Interviewer: The target is a bacterial DUF4296 domain-containing protein.

Target sequence: MKQMFFFALLAFGLSCSNQVVPKPDRVLSLDQMESIVYDMAVLNAAVAADRSQFKAQSITPLGYIYKKYEIDSTVYAQNDLYYASKPLEYEVIYRRVEKRLQALKTTYDQAAKASSALE

Starting nanobody, numbered sequentially: EVQLVESGGGLVQAGGSLRLSCAASGFRVPILMTTWYRQAPGKEREWVAAIFVNDMIMYADSVKGRFTISRDNSKNTVYLQMNSLKPEDTAVYYCNVIPLRRSRSRNKYWGQGTQVTVSS

Here is the predicted structure of the unmutated complex.
Amino acid sequence: MKQMFFFALLAFGLSCSNQVVPKPDRVLSLDQMESIVYDMAVLNAAVAADRSQFKAQSITPLGYIYKKYEIDSTVYAQNDLYYASKPLEYEVIYRRVEKRLQALKTTYDQAAKASSALE
Amino acid sequence: EVQLVESGGGLVQAGGSLRLSCAASGFRVPILMTTWYRQAPGKEREWVAAIFVNDMIMYADSVKGRFTISRDNSKNTVYLQMNSLKPEDTAVYYCNVIPLRRSRSRNKYWGQGTQVTVSS
């Protein structure tokens, strides 16, 4: 019966599409993920600006973040993969981080221009 | 013109306290990171504490629990509160500022330093 074979193929395909990424053992909240990603972006910028300082102190952005948030590479990787499988929530995290980084630059640029104009 | 002015150093007895200030002026972009370094005579420069634009803070193990770094954005000033001072804290203390945007010369800005002397 060829219909049974076609139906089994469709059922198998639907099962694969519905079973994406398992829930982590320790689920970090959307707010925690945003905070982690934001802090990591700042630390990565600092490392890029002065690698010798961080090399001399054996400080890495990931190592600092893991200690601050009391997580390890497994917890972070599981959560990053988990949220990456949820494109709406993943975009929210990264859009909020991008907005926070842009606000830093805009606020200081406007303050600097105002200060110069008073001269 | 970018300027960094360190102040607050001096002579203090062991167990005492001092507050150092690093006043920044002339920066046209946000400060990414301000770092305190210290250098004792005949020794290499030692990283002490850092504060980042997002208010993350790091301390060297030798000062953790005794020193506190903070920032007052209204005065564009970073402070280092030093408590329970020990003779081994004796050094010239320097602040270092890295702006959020790099210049073509990759400028890190240094103050001239302030002397801290802790007598036993």
């Amino acid at each position: 019966m060829k219909q049974m074979f076609f139906f089994a193929l469709l059922a198998f395909g639907l099962s694969c599409s519905n079973q994406v990424v398992p829930k982590p053992d320790r689920v970090l909240s959307l707010d925690q993920m945003e905070s982690i990603v934001y802090d990591m972006a700042v630390l990565n910028a600092a490392v890029a600006a002065d690698r010798s300082q961080f090399k001399a102190q054996s400080i890495t952005p990931l190592g600092y973040i893991y200690k601050k948030y009391e997580i390890d590479s497994t917890v972070y990787a599981q959560n990053d993969l988990y949220y990456a499988s949820k494109p709406l929530e993943y975009e929210v995290i990264y859009r909020r981080v991008e907005k926070r980084l842009q606000a830093l630059k805009t606020t200081y640029d406007q303050a600097a221009k105002a200060s110069s104009a008073l001269e | 013109e970018v300027q960094l002015v360190e102040s607050g150093g001096g002579l203090v007895q062991a167990g005492g306290s001092l507050r150092l200030s690093c006043a920044a002026s002339g920066f046209r972009v946000p400060i990414l990171m301000t770092t305190w370094y210290r250098q004792a005579p005949g020794k290499e420069r030692e990283w002490v504490a850092a504060i980042f634009v997002n208010d993350m803070i790091m301390y060297a193990d030798s000062v953790k629990g005794r020193f506190t770094i903070s920032r007052d954005n209204s005065k564009n000033t970073v402070y280092l509160q030093m408590n329970s001072l020990k003779p081994e804290d004796t050094a010239v203390y320097y602040c270092n500022v890295i702006p959020l945007r790099r210049s073509r010369s990759r400028n890190k800005y240094w103050g001239q330093g302030t002397q801290v002397t802790v007598s036993s």

Designer: All structures and binding outcomes here are predictions from modeled complexes, not measurements.

Interviewer: What happens when the binder takes methionine 58 to phenylalanine in CDR2 and arginine 102 to lysine in CDR3?

Designer: The predicted effect is negative, so the starting design remains the reference. Met58 rests against target Leu43, Ile59 and Tyr64; the ring trades Leu43 for Pro61. A flexible chain may fit better here, though position 102, which makes no steady contact, could also contribute.

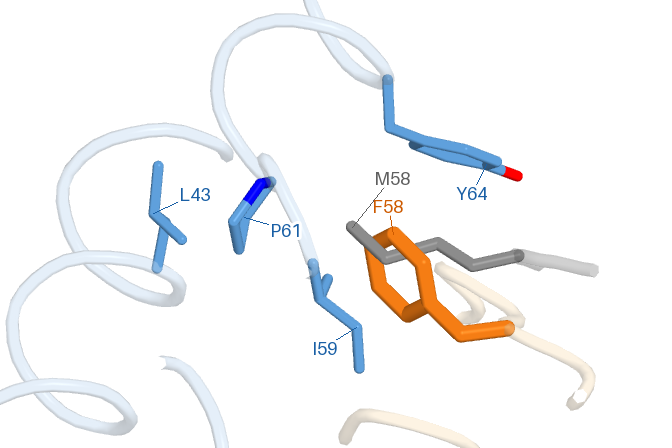
Methionine 58 to phenylalanine near target Leu43, Ile59, Pro61 and Tyr64, with old side chains gray, new ones orange and target residues blue. These views use one predicted model apiece and draw its polar contacts as dashes; only those that persist from model to model count as bonds in the text.

Interviewer: And isoleucine 98 to serine, in CDR3?

Designer: That is a much poorer predicted binder. Ile98 lies against target Asp50, whereas serine only grazes target Ala49. The small polar side chain probably leaves this space underfilled.

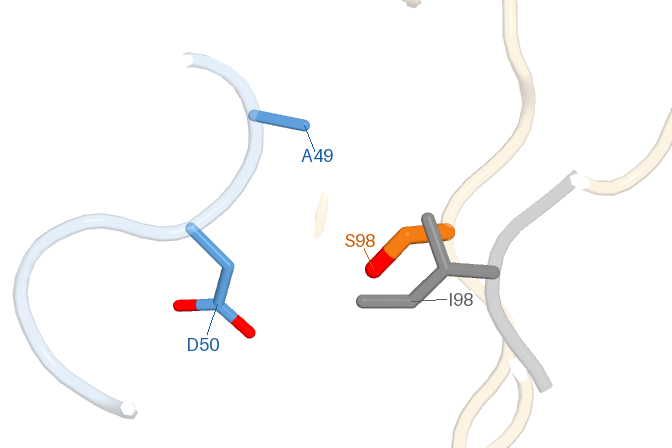
Isoleucine 98 to serine beside target Ala49 and Asp50.

Interviewer: What about arginine 28 to aspartate and proline 30 to leucine in CDR1, with phenylalanine 52 to valine in CDR2?

Designer: This variant is expected to be a stronger binder and becomes the reference. In a shifted pose, Leu30 keeps proline's contact with target Tyr108 and adds Leu104, while binder Ile31 also meets Tyr108. Asp28 brushes target Lys105 and Asp109 instead of Tyr108 and Ala112. Val52 retains only Leu43 of the ring's target partners, giving up Val42, Ala46 and Phe54. Better hydrophobic packing by CDR1 may outweigh that loss, but no change can be credited alone.

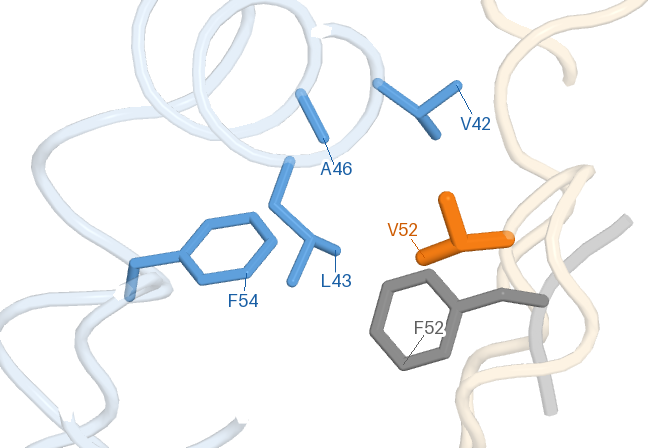
Phenylalanine 52 to valine among target Val42, Leu43, Ala46 and Phe54.

Interviewer: How about methionine 33 to phenylalanine in CDR1 and asparagine 54 to arginine in CDR2?

Designer: They are predicted to diminish binding sharply, and no reliable pose emerges. In the reference, Met33 contacts target Ala46 and Phe54, while Asn54 sits against target Tyr38 and Val42 and hydrogen-bonds to Asp39. Either bulkier replacement could crowd its site.

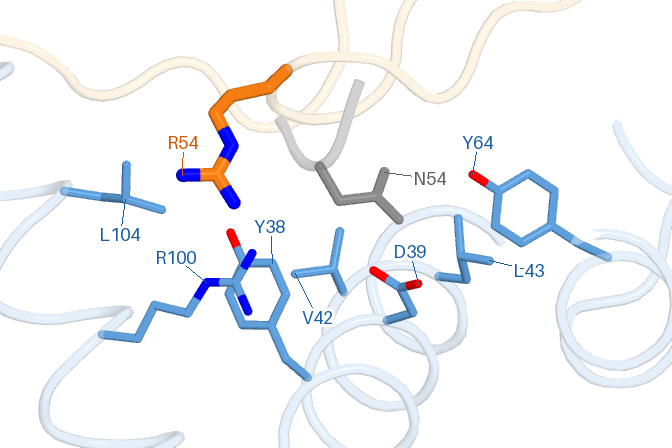
Asparagine 54 to arginine, overlaid on the reference pose near target Tyr38, Asp39 and Val42.

Interviewer: In CDR3, what do arginine 104 to proline and lysine 108 to histidine do?

Designer: They give a poorer predicted binder. Lys108 forms a salt bridge with target Asp50, but the shorter, mostly neutral histidine only skims Asp50 and Ala49. Losing that charge pair is a plausible cause. Binder position 104 has no lasting contact either way, although proline could constrain the loop.

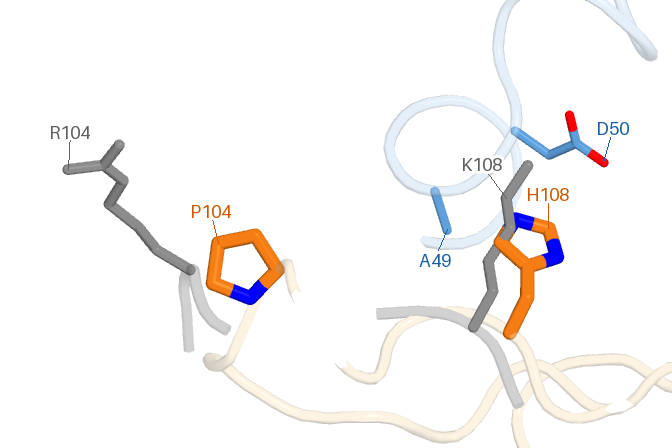
Lysine 108 to histidine and arginine 104 to proline, with target Ala49 and Asp50.

Interviewer: And leucine 30 to tyrosine with valine 53 to serine, in CDR2?

Designer: The predicted effect is negative. Tyr30 keeps target Leu104 but loses Tyr108, and Ser53 hardly reaches target Val42, which valine sits against. Binder Asn54 also loses target Tyr38. Thinner hydrophobic contact at both sites may be the cost.

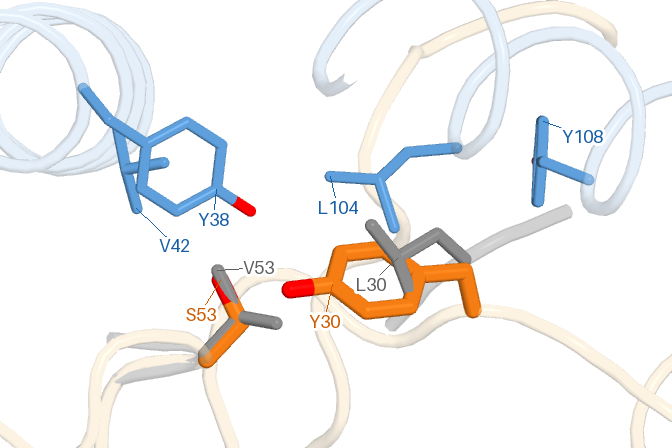
Leucine 30 to tyrosine and valine 53 to serine near target Val42, Leu104 and Tyr108, with the reference overlaid on the variant's pose.

Interviewer: Suppose CDR1 takes leucine 30 to isoleucine, isoleucine 31 to leucine and leucine 32 to lysine.

Designer: A far weaker binder is expected, with no dependable placement on the target. The first two changes reshape side chains touching target Tyr108. The third puts a charge where Leu32 covers target Val42, Ala45 and Ala46. That nonpolar patch makes lysine the likeliest culprit, though it is not isolated.

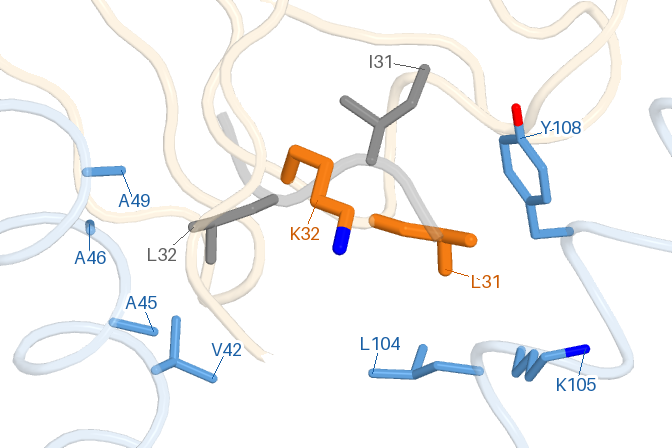
Leucine 32 to lysine and isoleucine 31 to leucine, overlaid on the reference pose near target Val42, Ala45, Ala46 and Tyr108.

Interviewer: What of valine 29 to leucine in CDR1, with valine 52 to arginine and methionine 56 to phenylalanine in CDR2?

Designer: The predicted effect is strongly negative, and the pose is again uncertain. In the reference, Val29 just brushes target Tyr108, Val52 meets Leu43, and Met56 meets Leu43 and Tyr64. Arginine's charge seems ill suited to that greasy surface, and the ring may add crowding.

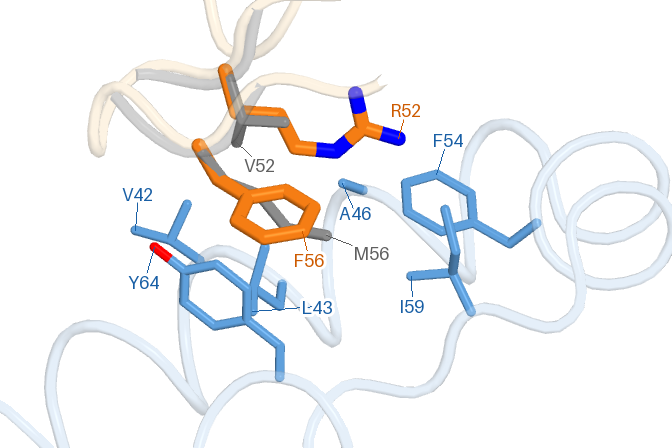
Methionine 56 to phenylalanine and valine 52 to arginine, overlaid on the reference pose near target Leu43, Phe54 and Tyr64.

Interviewer: And phenylalanine 27 to tyrosine in CDR1, with isoleucine 98 to aspartate and leucine 100 to alanine in CDR3?

Designer: These are predicted to diminish binding. Tyr27 keeps target Tyr108 and adds Ala112, but Asp98 replaces packing against target Ala49 with a negative charge near Asp50, which probably repels it. Ala100 loses leucine's faint touch on target Ala45, and binder Leu32 loses target Ala46.

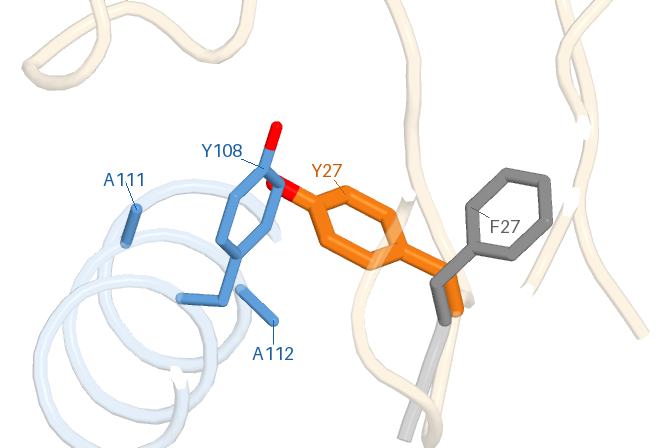
Phenylalanine 27 to tyrosine beside target Tyr108, Ala111 and Ala112.

Interviewer: How does leucine 32 to tyrosine fare with leucine 100 to glycine?

Designer: It makes a much poorer predicted binder. The pose moves, and Tyr32 keeps target Ala45 and Ala46 but loses Val42. Gly100 has no stable contact. The ring may fit this patch badly, or glycine may loosen CDR3.

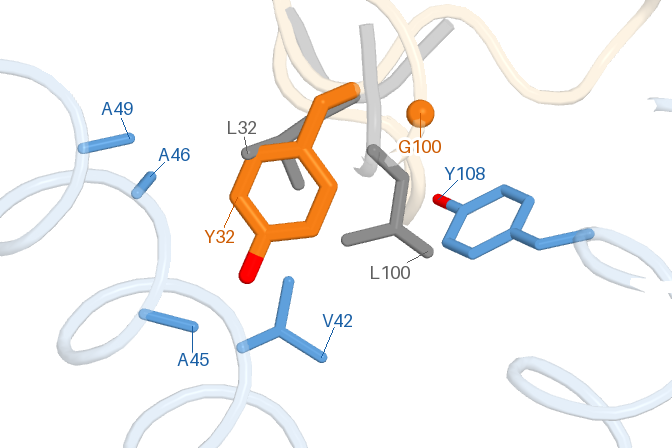
Leucine 32 to tyrosine and leucine 100 to glycine near target Val42, Ala45 and Ala46, with the reference overlaid on the variant's pose.

Interviewer: What about valine 52 to proline alone?

Designer: Predicted binding falls steeply, leaving no trustworthy pose. Val52 rests on target Leu43. Proline is also small and nonpolar, but it restricts the backbone and lacks an amide hydrogen, so it may distort CDR2.

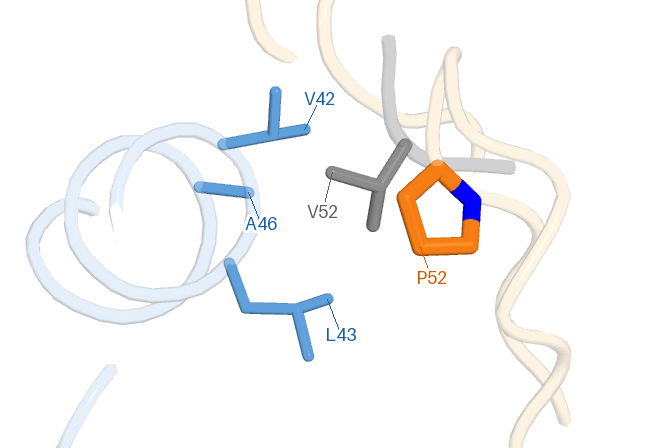
Valine 52 to proline near target Val42, Leu43 and Ala46.

Interviewer: And lysine 108 to arginine?

Designer: That is expected to be a weaker binder. The salt bridge to target Asp50 survives, but the pose shifts. Binder Leu100 and Arg101 gain target Leu104 and Tyr108 respectively, while binder Ile31 and Val53 lose target Tyr108 and Val42. Positive charge alone seems insufficient; lysine's shape may matter too.

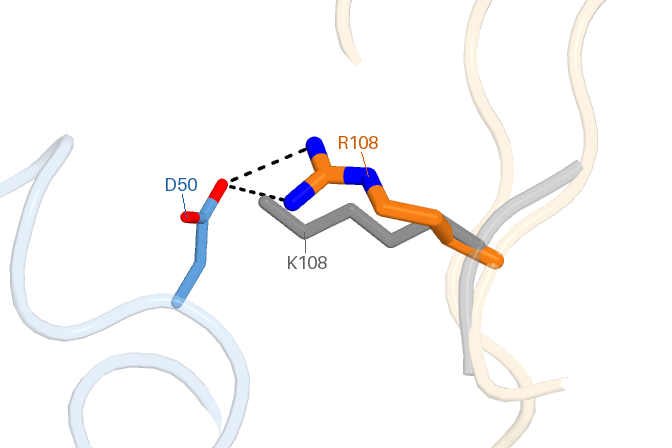
Lysine 108 to arginine beside target Asp50, with the reference overlaid on the variant's pose.

Interviewer: What does valine 29 to serine do?

Designer: It is predicted to boost binding, and this variant becomes the reference. Valine grazes target Tyr108; serine grazes both Tyr108 and Lys105. The binder's framework Asn76 gains a hydrogen bond to the backbone of target Tyr108, and Met56 gains target Ile59, though Ile31 loses Tyr108. A small polar residue at this edge may let its surroundings settle better.

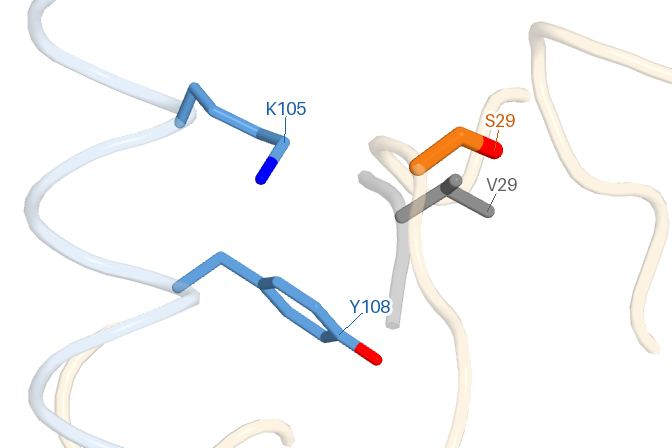
Valine 29 to serine beside target Lys105 and Tyr108.

Interviewer: How about leucine 30 to phenylalanine, leucine 32 to alanine and leucine 100 to isoleucine?

Designer: The predicted effect is heavily negative. Phe30 keeps target Lys105 but loses Leu104, and Ala32 gives up steady contact with target Val42, Ala45 and Ala46. The Asn76 hydrogen bond also disappears. New contacts, including Ile100 against target Ala45, apparently cannot replace what is lost.

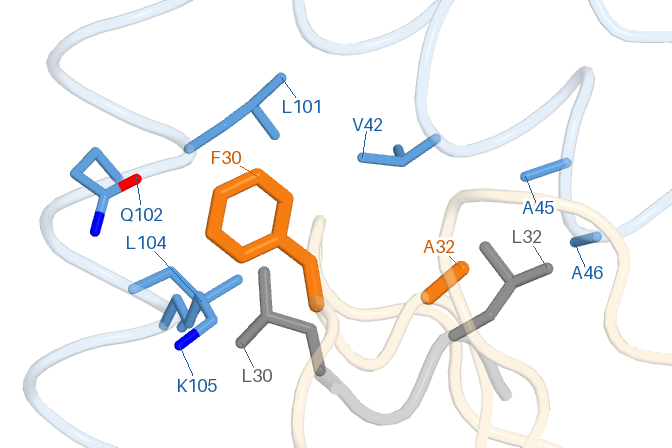
Leucine 30 to phenylalanine and leucine 32 to alanine near target Val42, Ala45, Ala46, Leu104 and Lys105.

Interviewer: And valine 53 to aspartate?

Designer: A much weaker binder is expected. Aspartate hydrogen-bonds to target Tyr38 but abandons valine's packing against Val42, and binder Asn76 loses its hydrogen bond. One polar contact probably cannot pay for placing a charge against a hydrophobic surface.

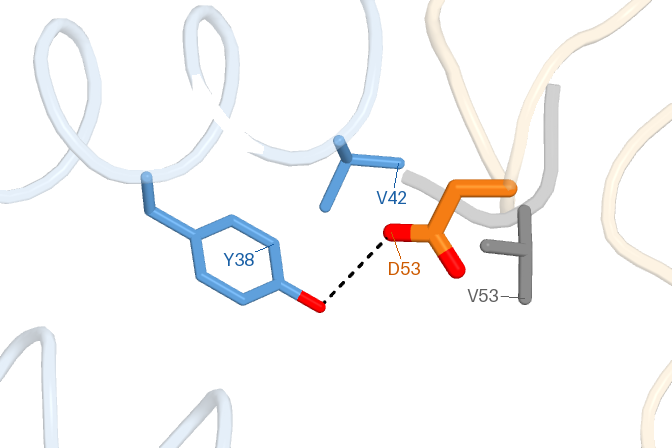
Valine 53 to aspartate near target Tyr38 and Val42, with the reference overlaid on the variant's pose.

Interviewer: What about leucine 30 to tyrosine with methionine 56 to tyrosine?

Designer: The result is a poorer predicted binder. Tyr30 trades target Lys105 for Thr107. Tyr56 keeps target Leu43 and Tyr64, adds Phe54 and Pro61, and hydrogen-bonds to the backbone of Ile59. However, the pose shifts, binder Asn54 and Met58 lose target Tyr38 and Ile59 respectively, and the Asn76 bond goes. The rings may gain contacts at their neighbors' expense.

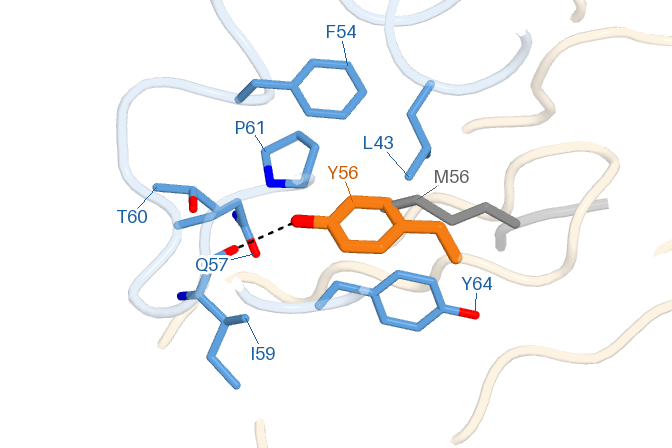
Methionine 56 to tyrosine among target Leu43, Phe54, Ile59, Pro61 and Tyr64.

Interviewer: And glycine 26 to isoleucine with leucine 32 to tyrosine, both in CDR1?

Designer: They are predicted to diminish binding greatly, and the complex cannot be placed with confidence. Gly26 only skirts target Tyr108, but may give the loop needed flexibility. Tyrosine again displaces leucine from target Val42, Ala45 and Ala46, strengthening the suspicion that it fits poorly there.

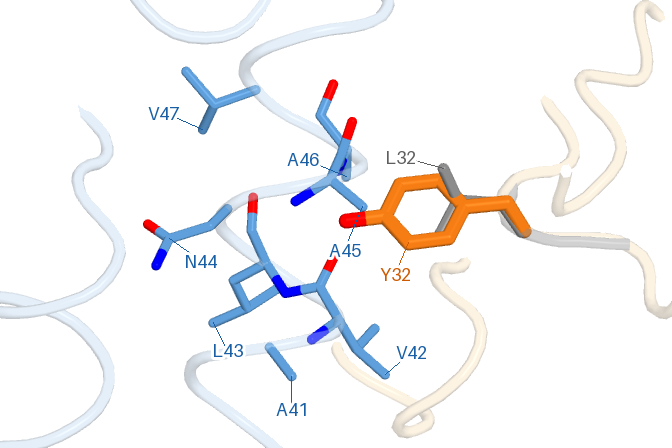
Leucine 32 to tyrosine, overlaid on the reference pose near target Val42, Ala45 and Ala46.

Interviewer: What happens with valine 53 to isoleucine and methionine 56 to leucine?

Designer: The predicted effect is positive, and both changes are kept. Ile53 retains target Val42 and reaches Leu104, bridging two helices. Leu56 preserves methionine's contacts with target Leu43, Ile59 and Tyr64, while binder Met58 gains target Gln57. Isoleucine's extra carbon may fill a gap, though leucine's lower flexibility could also help.

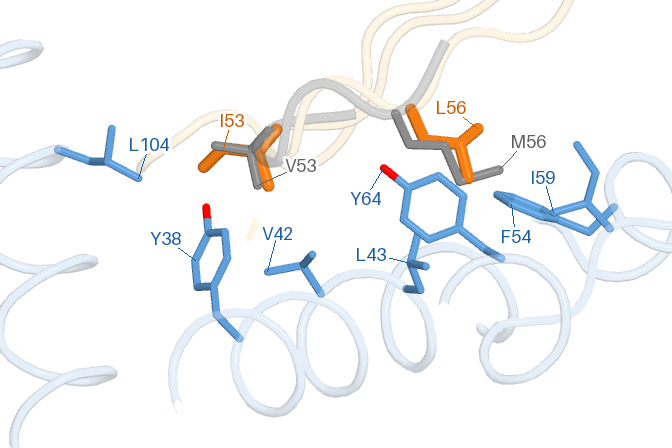
Methionine 56 to leucine and valine 53 to isoleucine among target Val42, Leu43, Ile59, Tyr64 and Leu104.

Interviewer: Which design is best overall?

Designer: That last variant, a far better predicted binder than the start, with a confidently modeled interface. It carries Asp28, Ser29, Leu30, Val52, Ile53 and Leu56.

Final sequence: EVQLVESGGGLVQAGGSLRLSCAASGFDSLILMTTWYRQAPGKEREWVAAIVINDLIMYADSVKGRFTISRDNSKNTVYLQMNSLKPEDTAVYYCNVIPLRRSRSRNKYWGQGTQVTVSS

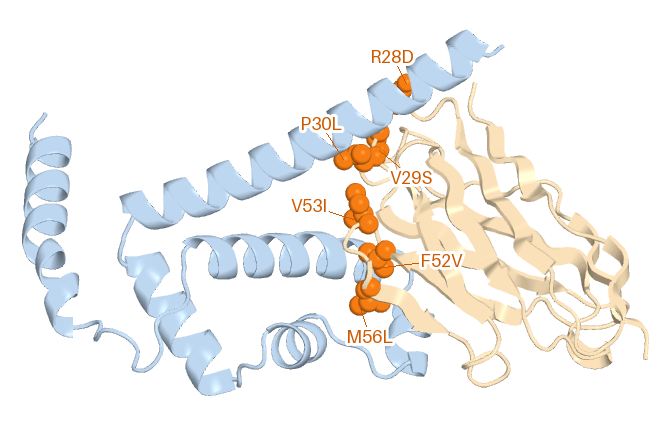
The final complex, with the target pale blue, the binder pale orange and side chains that differ from the start as orange spheres.

Interviewer: So what does this target want from a binder?

Designer: The predictions favor medium-sized nonpolar side chains against its helices: Leu32 over target Val42, Ala45 and Ala46; Leu30 at target Leu104 and Lys105; Ile53 between target Val42 and Leu104; Val52 at target Ala46; and Ile98 at target Ala49. Binder Leu56, Met58 and Met33 cover the patch formed by target Leu43, Phe54, Ile59 and Tyr64.

They also favor keeping binder Asn54, which hydrogen-bonds to target Asp39, and small, polar Ser29 at the edge. Lysine is preferred at binder position 108, although its salt bridge is not evident in the final model.

The predictions argue against charges on the hydrophobic patches, an acid near target Asp50, serine at binder position 98 and proline at 52. Aromatic rings at binder positions 30, 32, 33, 56 and 58 also look unfavorable, though each appears only alongside other changes.